# Fitting a helical minibinder to (R)-specific enoyl-CoA hydratase

An exposed protein surface poses a chemical problem: its charged groups are already well solvated, so a binder must replace the water it displaces with suitable partners while covering the available nonpolar patches. The site here, on the (R)-specific enoyl-CoA hydratase from Pseudomonadota, mixed acidic, basic and hydrophobic side chains across strands and loops.

Target sequence: MSDFHVKVGDGATFTKTVSESDVYLFAGITGDLAPNHVNKAYMEKSSYGKLMAHGALMVGYMSTASSKAIEHCRDADETPVSLGYDRLRFLKPVFLGDTVTVDYEITAIDKERRRSTADIKVTNQDGDLTAVGQHILKWVPNT

The starting minibinder had 66 residues and met the target with two helices.

Starting sequence: MTQKEIELEALAEYMQETGEEILENLKEAIKNGMKEDDMNFVKNKMKGFLKNLPIYFKQLIKVIDE

A model of the two together, with the target as the first chain:
Amino acid sequence: MSDFHVKVGDGATFTKTVSESDVYLFAGITGDLAPNHVNKAYMEKSSYGKLMAHGALMVGYMSTASSKAIEHCRDADETPVSLGYDRLRFLKPVFLGDTVTVDYEITAIDKERRRSTADIKVTNQDGDLTAVGQHILKWVPNT
Amino acid sequence: MTQKEIELEALAEYMQETGEEILENLKEAIKNGMKEDDMNFVKNKMKGFLKNLPIYFKQLIKVIDE
């Protein structure tokens, strides 16, 4: 009863170069066809100069990192369900061709509510923070 | 608003709001009788925030200097 499925300090990293297929598939799946992500000529006229990934795509990569952080819990008697993300901030644009690393680290456990909280940082190839936030998992009893 | 200003404001707001949440959690734990589990929860959130403060401030300084 005193142990939980995860502990403070558990985590994972996930690194990926953001490709055209990542961004175009995400745009297609979500319907978010804003020109920032799909219209190169439009973006070449902007101060940014090139296509950028959706901020929400970074949340997708955060979800990958969360799944990696808890993969040792597959046989647990509870199902971890993403309850939400708190205080998401997209600090710096992520362009096509950038390599991002998601750092997901569990920082708190609420045994009464059956929740874990993680701090998330996303950095690019230059070591710059591109996104930050927190993730809450709810651990739902199977029975 | 410039990209520099966006980066500075967004990260500063994230740090402020995260710190405020932790302090609100502490006040709630005190109100509820300072139970061991509540105090450990708050302490662990404090430790995580403290671990990340150098990263956040180094990024802010880097952006200021750009």

All structures and binding outcomes below were computational predictions, and none was measured. Each design was made by mutating the best binder so far, called the baseline, and was compared with it.

## Design 1: F41V and Y56R

In binder helix 2, Phe41 rested on target Ala108, Ile109 and Asp110, and Tyr56 on target Leu129. Modeling suggested that, upon F41V and Y56R, the binder lost much of its affinity. No reliable bound arrangement emerged. Removing both aromatic rings probably weakened packing, though neither mutation could be blamed individually.

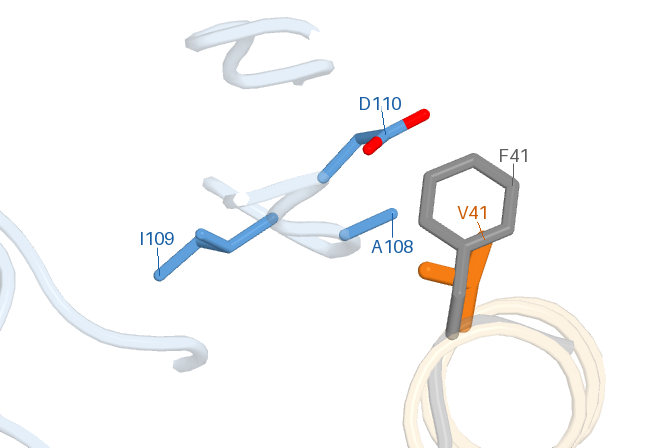
F41V beside target Ala108, Ile109 and Asp110, with the old side chain gray, the new one orange and target residues blue. Here and below, any dashes link polar atoms that lie close in one sampled model; a bond that most other predictions lack is treated as absent in the text.

## Design 2: E17R and F41H

Glu17, in binder helix 1, touched target Arg87 and formed a salt bridge with target Arg89; binder Phe41 covered the target's Ala108 patch. For the E17R and F41H variant, expected binding was far weaker than the baseline's. The binder could not be placed with confidence. Arginine facing arginines and a more polar ring at position 41 were both plausible liabilities.

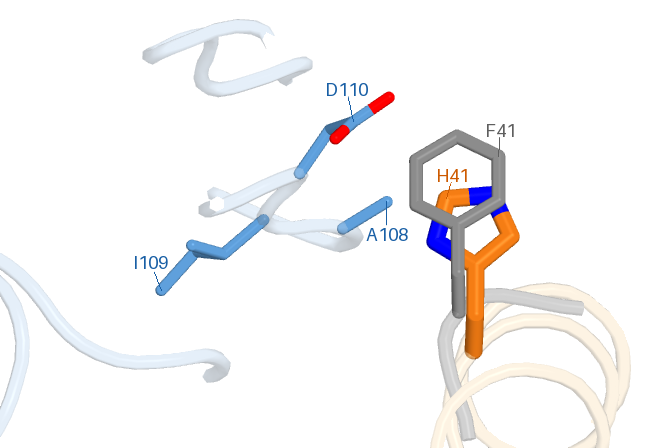
F41H beside target Ala108, Ile109 and Asp110.

## Design 3: K45R

Lys45, in binder helix 2, lay against target Ala108, near the like charge of target Arg87. With K45R included, the binder was predicted to track the baseline closely, and the mutation was not kept. Arginine retained the same neighbors and charge, presumably leaving any repulsion unresolved. Binder Thr18 lost its hydrogen bond to target Arg87.

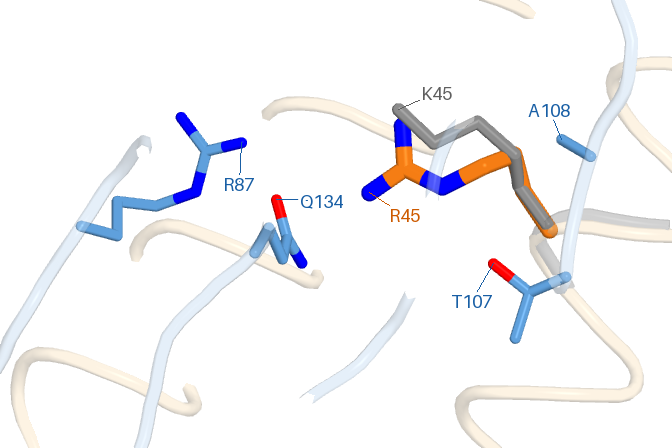
K45R with target Arg87, Thr107, Ala108 and Gln134.

## Design 4: F41P

This mutation replaced only the binder ring covering target Ala108, Ile109 and Asp110. Modeling suggested that F41P sharply reduced affinity. Proline merely grazed Ala108 and Ile109. Lost packing was a likely cause, although proline, which lacks a backbone amide hydrogen, may also have disturbed helix 2.

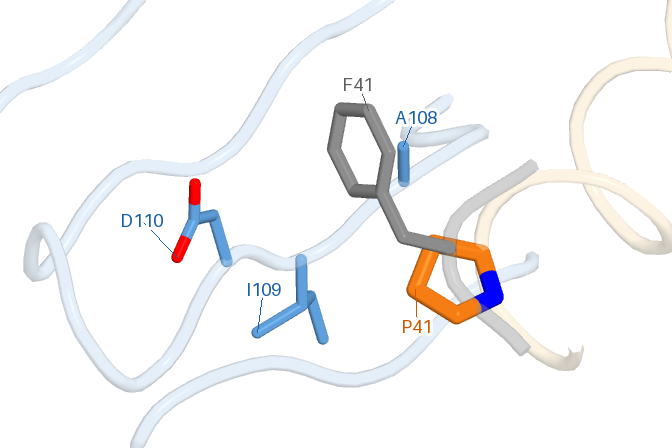
F41P beside target Ala108, Ile109 and Asp110.

## Design 5: D37N

Asp37, in binder helix 2, had no consistent target partner. For the D37N variant, expected binding was on par with the baseline's. The neutral amide hydrogen-bonded to target Asp110, and binder Asn44 gained contact with target Ala108. These additions apparently counted for little here, and the baseline stood.

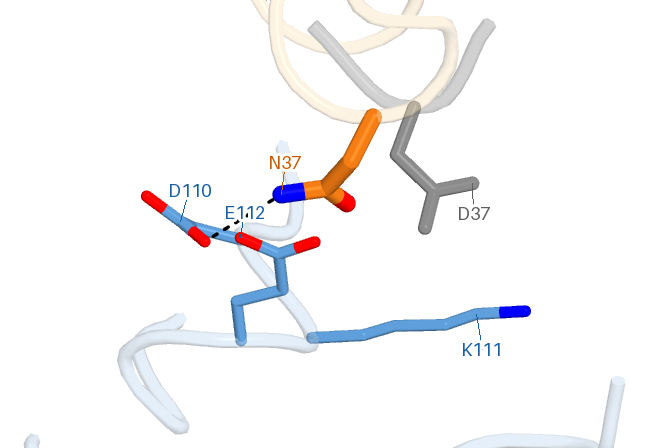
D37N with target Asp110, Lys111 and Glu112.

## Design 6: E66S

The binder's terminal loop residue, Glu66, sat near another negative charge, target Asp128. With E66S included, the binder was predicted to perform much like the baseline, which was retained. Serine found no lasting target contact. The repulsion it removed was perhaps already softened by water.

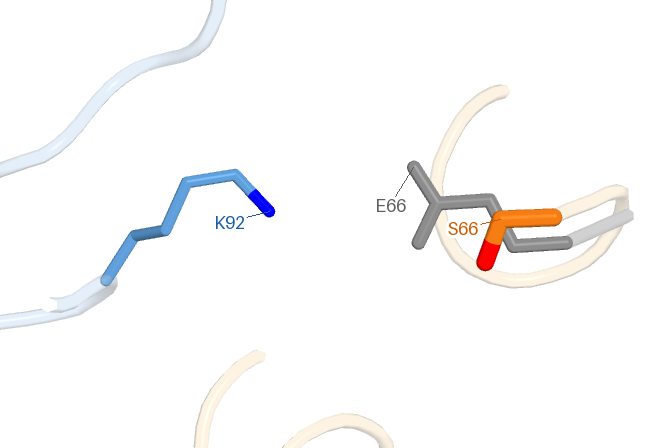
E66S with target Lys92.

## Design 7: N52W and Q59V

In binder helix 2, Asn52 hydrogen-bonded to target Asp119 and Lys121, while Gln59 lay against target Asp128 and Leu129 and bonded to the latter's backbone. Modeling suggested a large loss of affinity upon N52W and Q59V. Tryptophan leaned on Lys121, valine scarcely reached Leu129, and binder Tyr14 lost its bond to the target Gly133 backbone. Nonpolar contact apparently could not replace the amides' hydrogen bonds, though the two mutations were not separated.

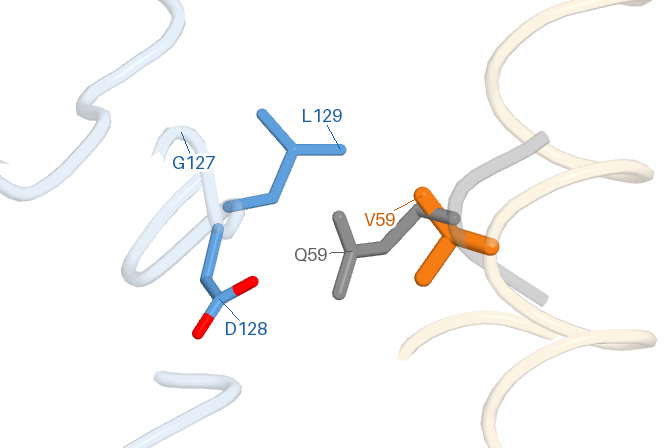
Q59V beside target Gly127, Asp128 and Leu129.

## Design 8: L11S and F49A

Binder Leu11, in helix 1, packed against target Leu91, while binder Phe49, in helix 2, only brushed target Asp119. For the L11S and F49A variant, expected binding fell far below the baseline's. Serine hardly met Leu91, and alanine had no stable target contact. The lost leucine pairing may explain this, but Phe49 could also have supported the binder's own fold.

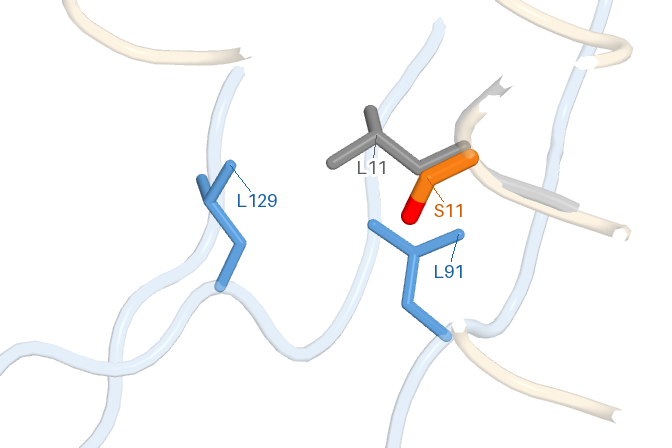
L11S with target Leu91 and Leu129.

## Design 9: G48S

Gly48, in binder helix 2, lightly touched target Thr107 and Asp119. With G48S included, predicted binding stayed close to the baseline's, so glycine remained. Serine settled against Thr107. Binder Tyr14 gained a hydrogen bond to target Gln134 while binder Lys62 lost one to the target Asp126 backbone, possibly an even trade.

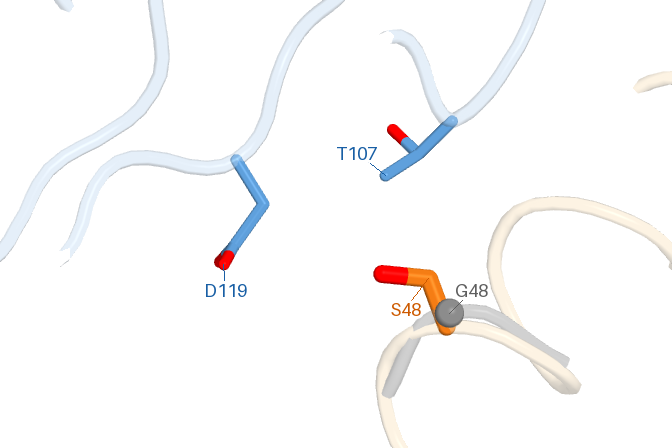
G48S beside target Thr107 and Asp119.

## Design 10: E66A

This mutation removed the binder's terminal glutamate side chain from the vicinity of target Asp128. Modeling suggested that, upon E66A, the binder retained its affinity, and the baseline was unchanged. Like serine, alanine made no persistent target contact, implying that this position contributed little in the starting design.

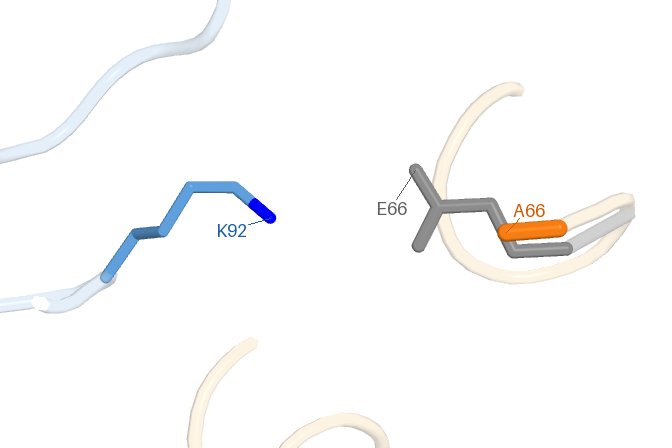
E66A with target Lys92.

## Design 11: N44G

Asn44, in binder helix 2, rested against target Val8. For the N44G variant, expected binding was stronger than the baseline's, and it became the new baseline. Glycine only skimmed target Thr107, while binder Lys45 shifted from target Ala108 to Thr117. Removing a side chain may have let the helix settle more comfortably, though the contacts alone did not explain the gain.

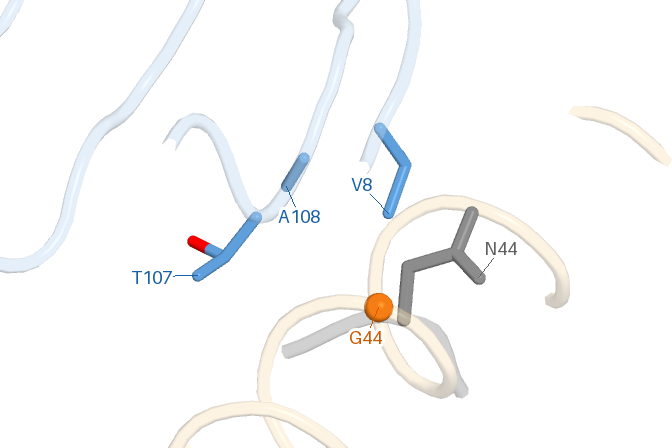
N44G with target Val8, Thr107 and Ala108.

## Design 12: L11I and T18R

In binder helix 1, Leu11 touched target Leu91 and Thr18 hydrogen-bonded to target Arg87. With L11I and T18R included, the binder was predicted to underperform the baseline badly. Isoleucine still met Leu91, and arginine touched target Gln134 and formed a salt bridge with target Asp119. However, binder Asn52 lost its bond to Asp119. Arginine may have displaced a useful partner, or isoleucine's branching may have fitted poorly.

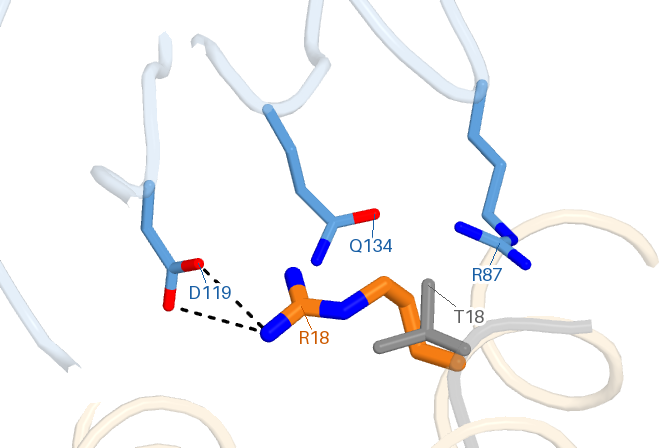
T18R with target Arg87, Asp119 and Gln134.

## Design 13: E7S and D37N

Binder Glu7, in helix 1, lay against target Leu91 and formed a salt bridge with target Lys92; binder Asp37 now grazed target Lys111. Modeling suggested that the binder gained affinity upon E7S and D37N, and both were carried forward.

Ser7 hydrogen-bonded to the target Leu91 backbone. Asn37 bonded to the target's Asp110 and Lys111 backbone and touched its Glu112, while binder Glu66 took over pairing with Lys92. Backbone bonds may have positioned the binder better than a flexible ion pair did. D37N alone had made little difference, but on an earlier baseline, so the credit could not be divided.

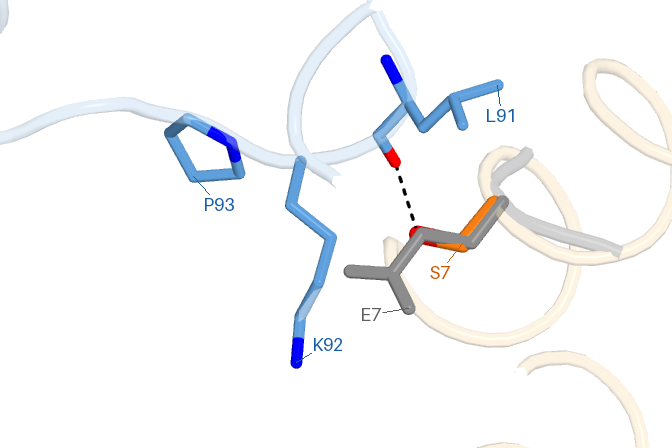
E7S beside target Leu91, Lys92 and Pro93.

## Design 14: K45R

Binder Lys45 now contacted target Ala108 and Thr117, still near target Arg87. For the K45R variant, expected binding roughly matched the baseline's, and lysine stayed. Arginine kept only the Ala108 contact. Binder Tyr14 and Thr18 gained hydrogen bonds to target Gln134, with Thr18 leaving Arg87, so gains and losses plausibly canceled.

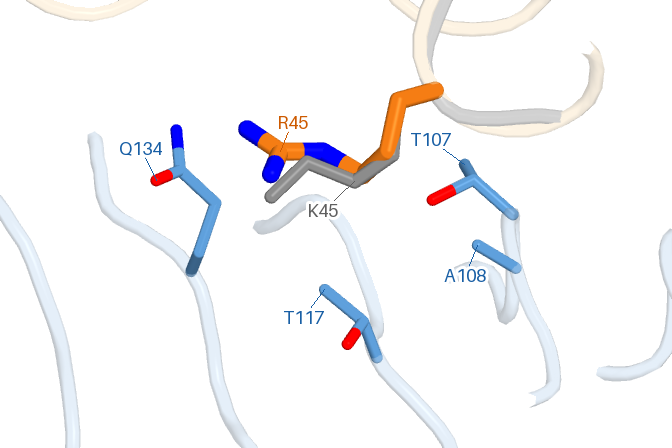
K45R with target Thr107, Ala108, Thr117 and Gln134.

## Design 15: L11Y

Binder Leu11 made a hydrophobic contact with target Leu91. With L11Y included, the binder was predicted to fall far short of the baseline. Tyrosine reached both Leu91 and target Leu129, but binder Ile55 lost Leu129, and binder Gln3 and Tyr14 lost their bonds to the target backbone at Leu91 and Gly133, respectively. The larger ring probably pushed these partners out of alignment.

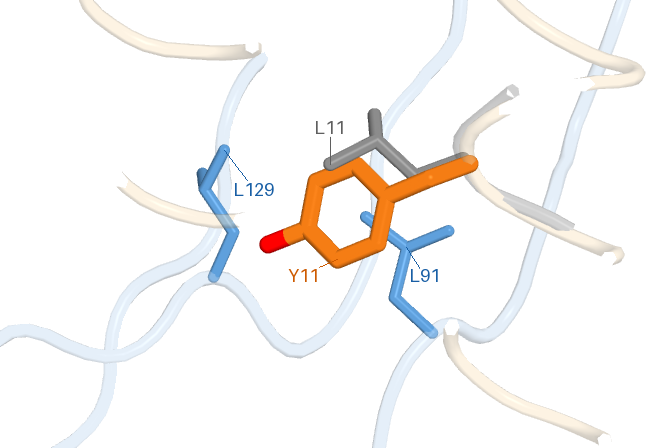
L11Y beside target Leu91 and Leu129.

## Design 16: A10G

Ala10, in binder helix 1, made only glancing contact with target Arg89 and Leu91. Modeling suggested that affinity was retained upon A10G, which was not adopted. Glycine touched the same residues just as lightly, and binder Leu11 gained contact with target Leu129. The methyl group seemed to contribute little.

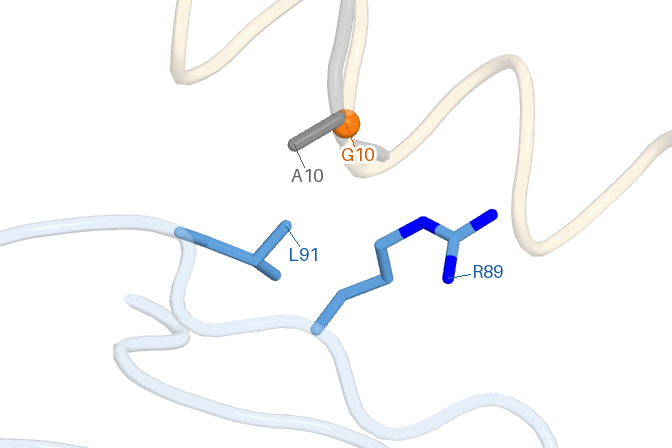
A10G with target Arg89 and Leu91.

## Design 17: E21S and K45R

Binder Glu21, in helix 1, formed a salt bridge with target Arg87 but also sat near negatively charged target Asp86. Binder Lys45 lay against target Ala108 and Thr117. For the E21S and K45R variant, expected binding exceeded the baseline's, and both mutations were kept.

Ser21 scarcely touched Arg87. Arg45, though still near that positive charge, joined binder Tyr14 and Thr18 in hydrogen-bonding to target Gln134, and binder Glu13 paired with target Arg89. Because K45R alone had not improved this same baseline, E21S appeared necessary, by itself or through the combination, perhaps because it relieved repulsion from Asp86.

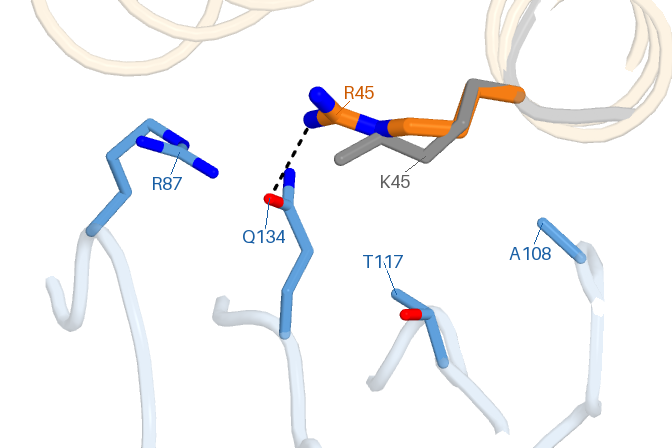
K45R with target Arg87, Ala108, Thr117 and Gln134.

## Design 18: Y14I and I55M

Binder Tyr14, in helix 1, nestled among target Arg87, Arg89, Val132 and Gly133, hydrogen-bonding to the Gly133 backbone and target Gln134. Binder Ile55, in helix 2, touched target Lys121 and Leu129. With Y14I and I55M included, the binder was predicted to trail the baseline by a wide margin. Methionine kept both neighbors, whereas Ile14 retained much of the packing but neither hydrogen bond. Binder Gln3 and Thr18 also lost bonds to the target. This pointed toward the missing tyrosine, although neither mutation was isolated.

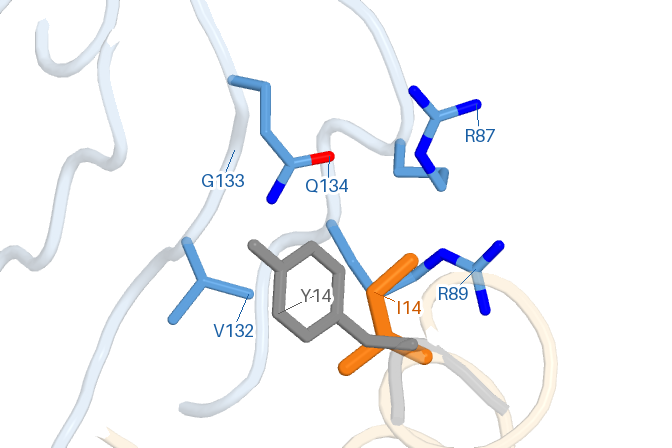
Y14I among target Arg87, Arg89, Val132, Gly133 and Gln134.

## What this target wants from a binder

Design 17 was the best overall, carrying E7S, E21S, D37N, N44G and K45R. Its interface was modeled with confidence, and its predicted binding was far better than the starting design's.

Final sequence: MTQKEISLEALAEYMQETGESILENLKEAIKNGMKENDMNFVKGRMKGFLKNLPIYFKQLIKVIDE

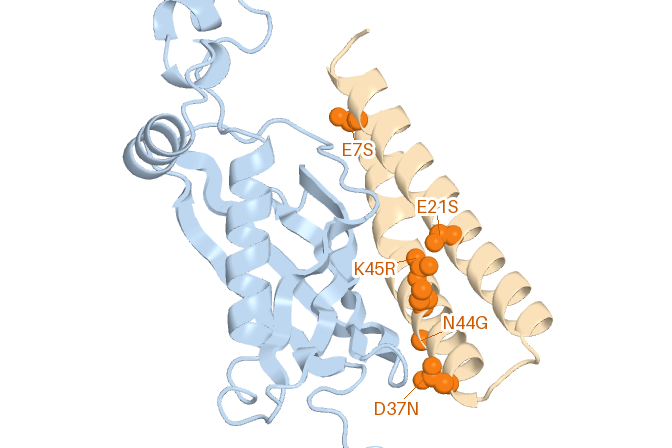
The final complex, with the target pale blue, the binder pale orange and side chains that differ from the start as orange spheres.

The predictions favored keeping well-fitted anchors: binder Phe41 over target Ala108 and Ile109, a medium-sized aliphatic Leu11 against target Leu91, and Tyr14, whose ring and hydroxyl offered both packing and hydrogen bonding around target Gly133. They also favored retaining the binder's Asn52 and Gln59 amides, with its Ile55 and Tyr56 covering target Leu129. Of these positions, only 11 and 41 were tested alone.

Around the anchors, the predictions favored glycine at binder position 44 and compact, neutral polar residues in place of acids at 7, 21 and 37, with 7 and 37 bonding to the target backbone. Arginine at 45 could reach target Gln134 but brought no predicted gain alone. Binder positions 10, 48 and 66 tolerated the small residues tried.

The predictions disfavored proline at 41, tyrosine at 11, and paired mutations that removed aromatic anchors or disrupted established hydrogen bonds. An added contact was a poor guide by itself, since its predicted value seemed to depend on what the rest of the interface gave up.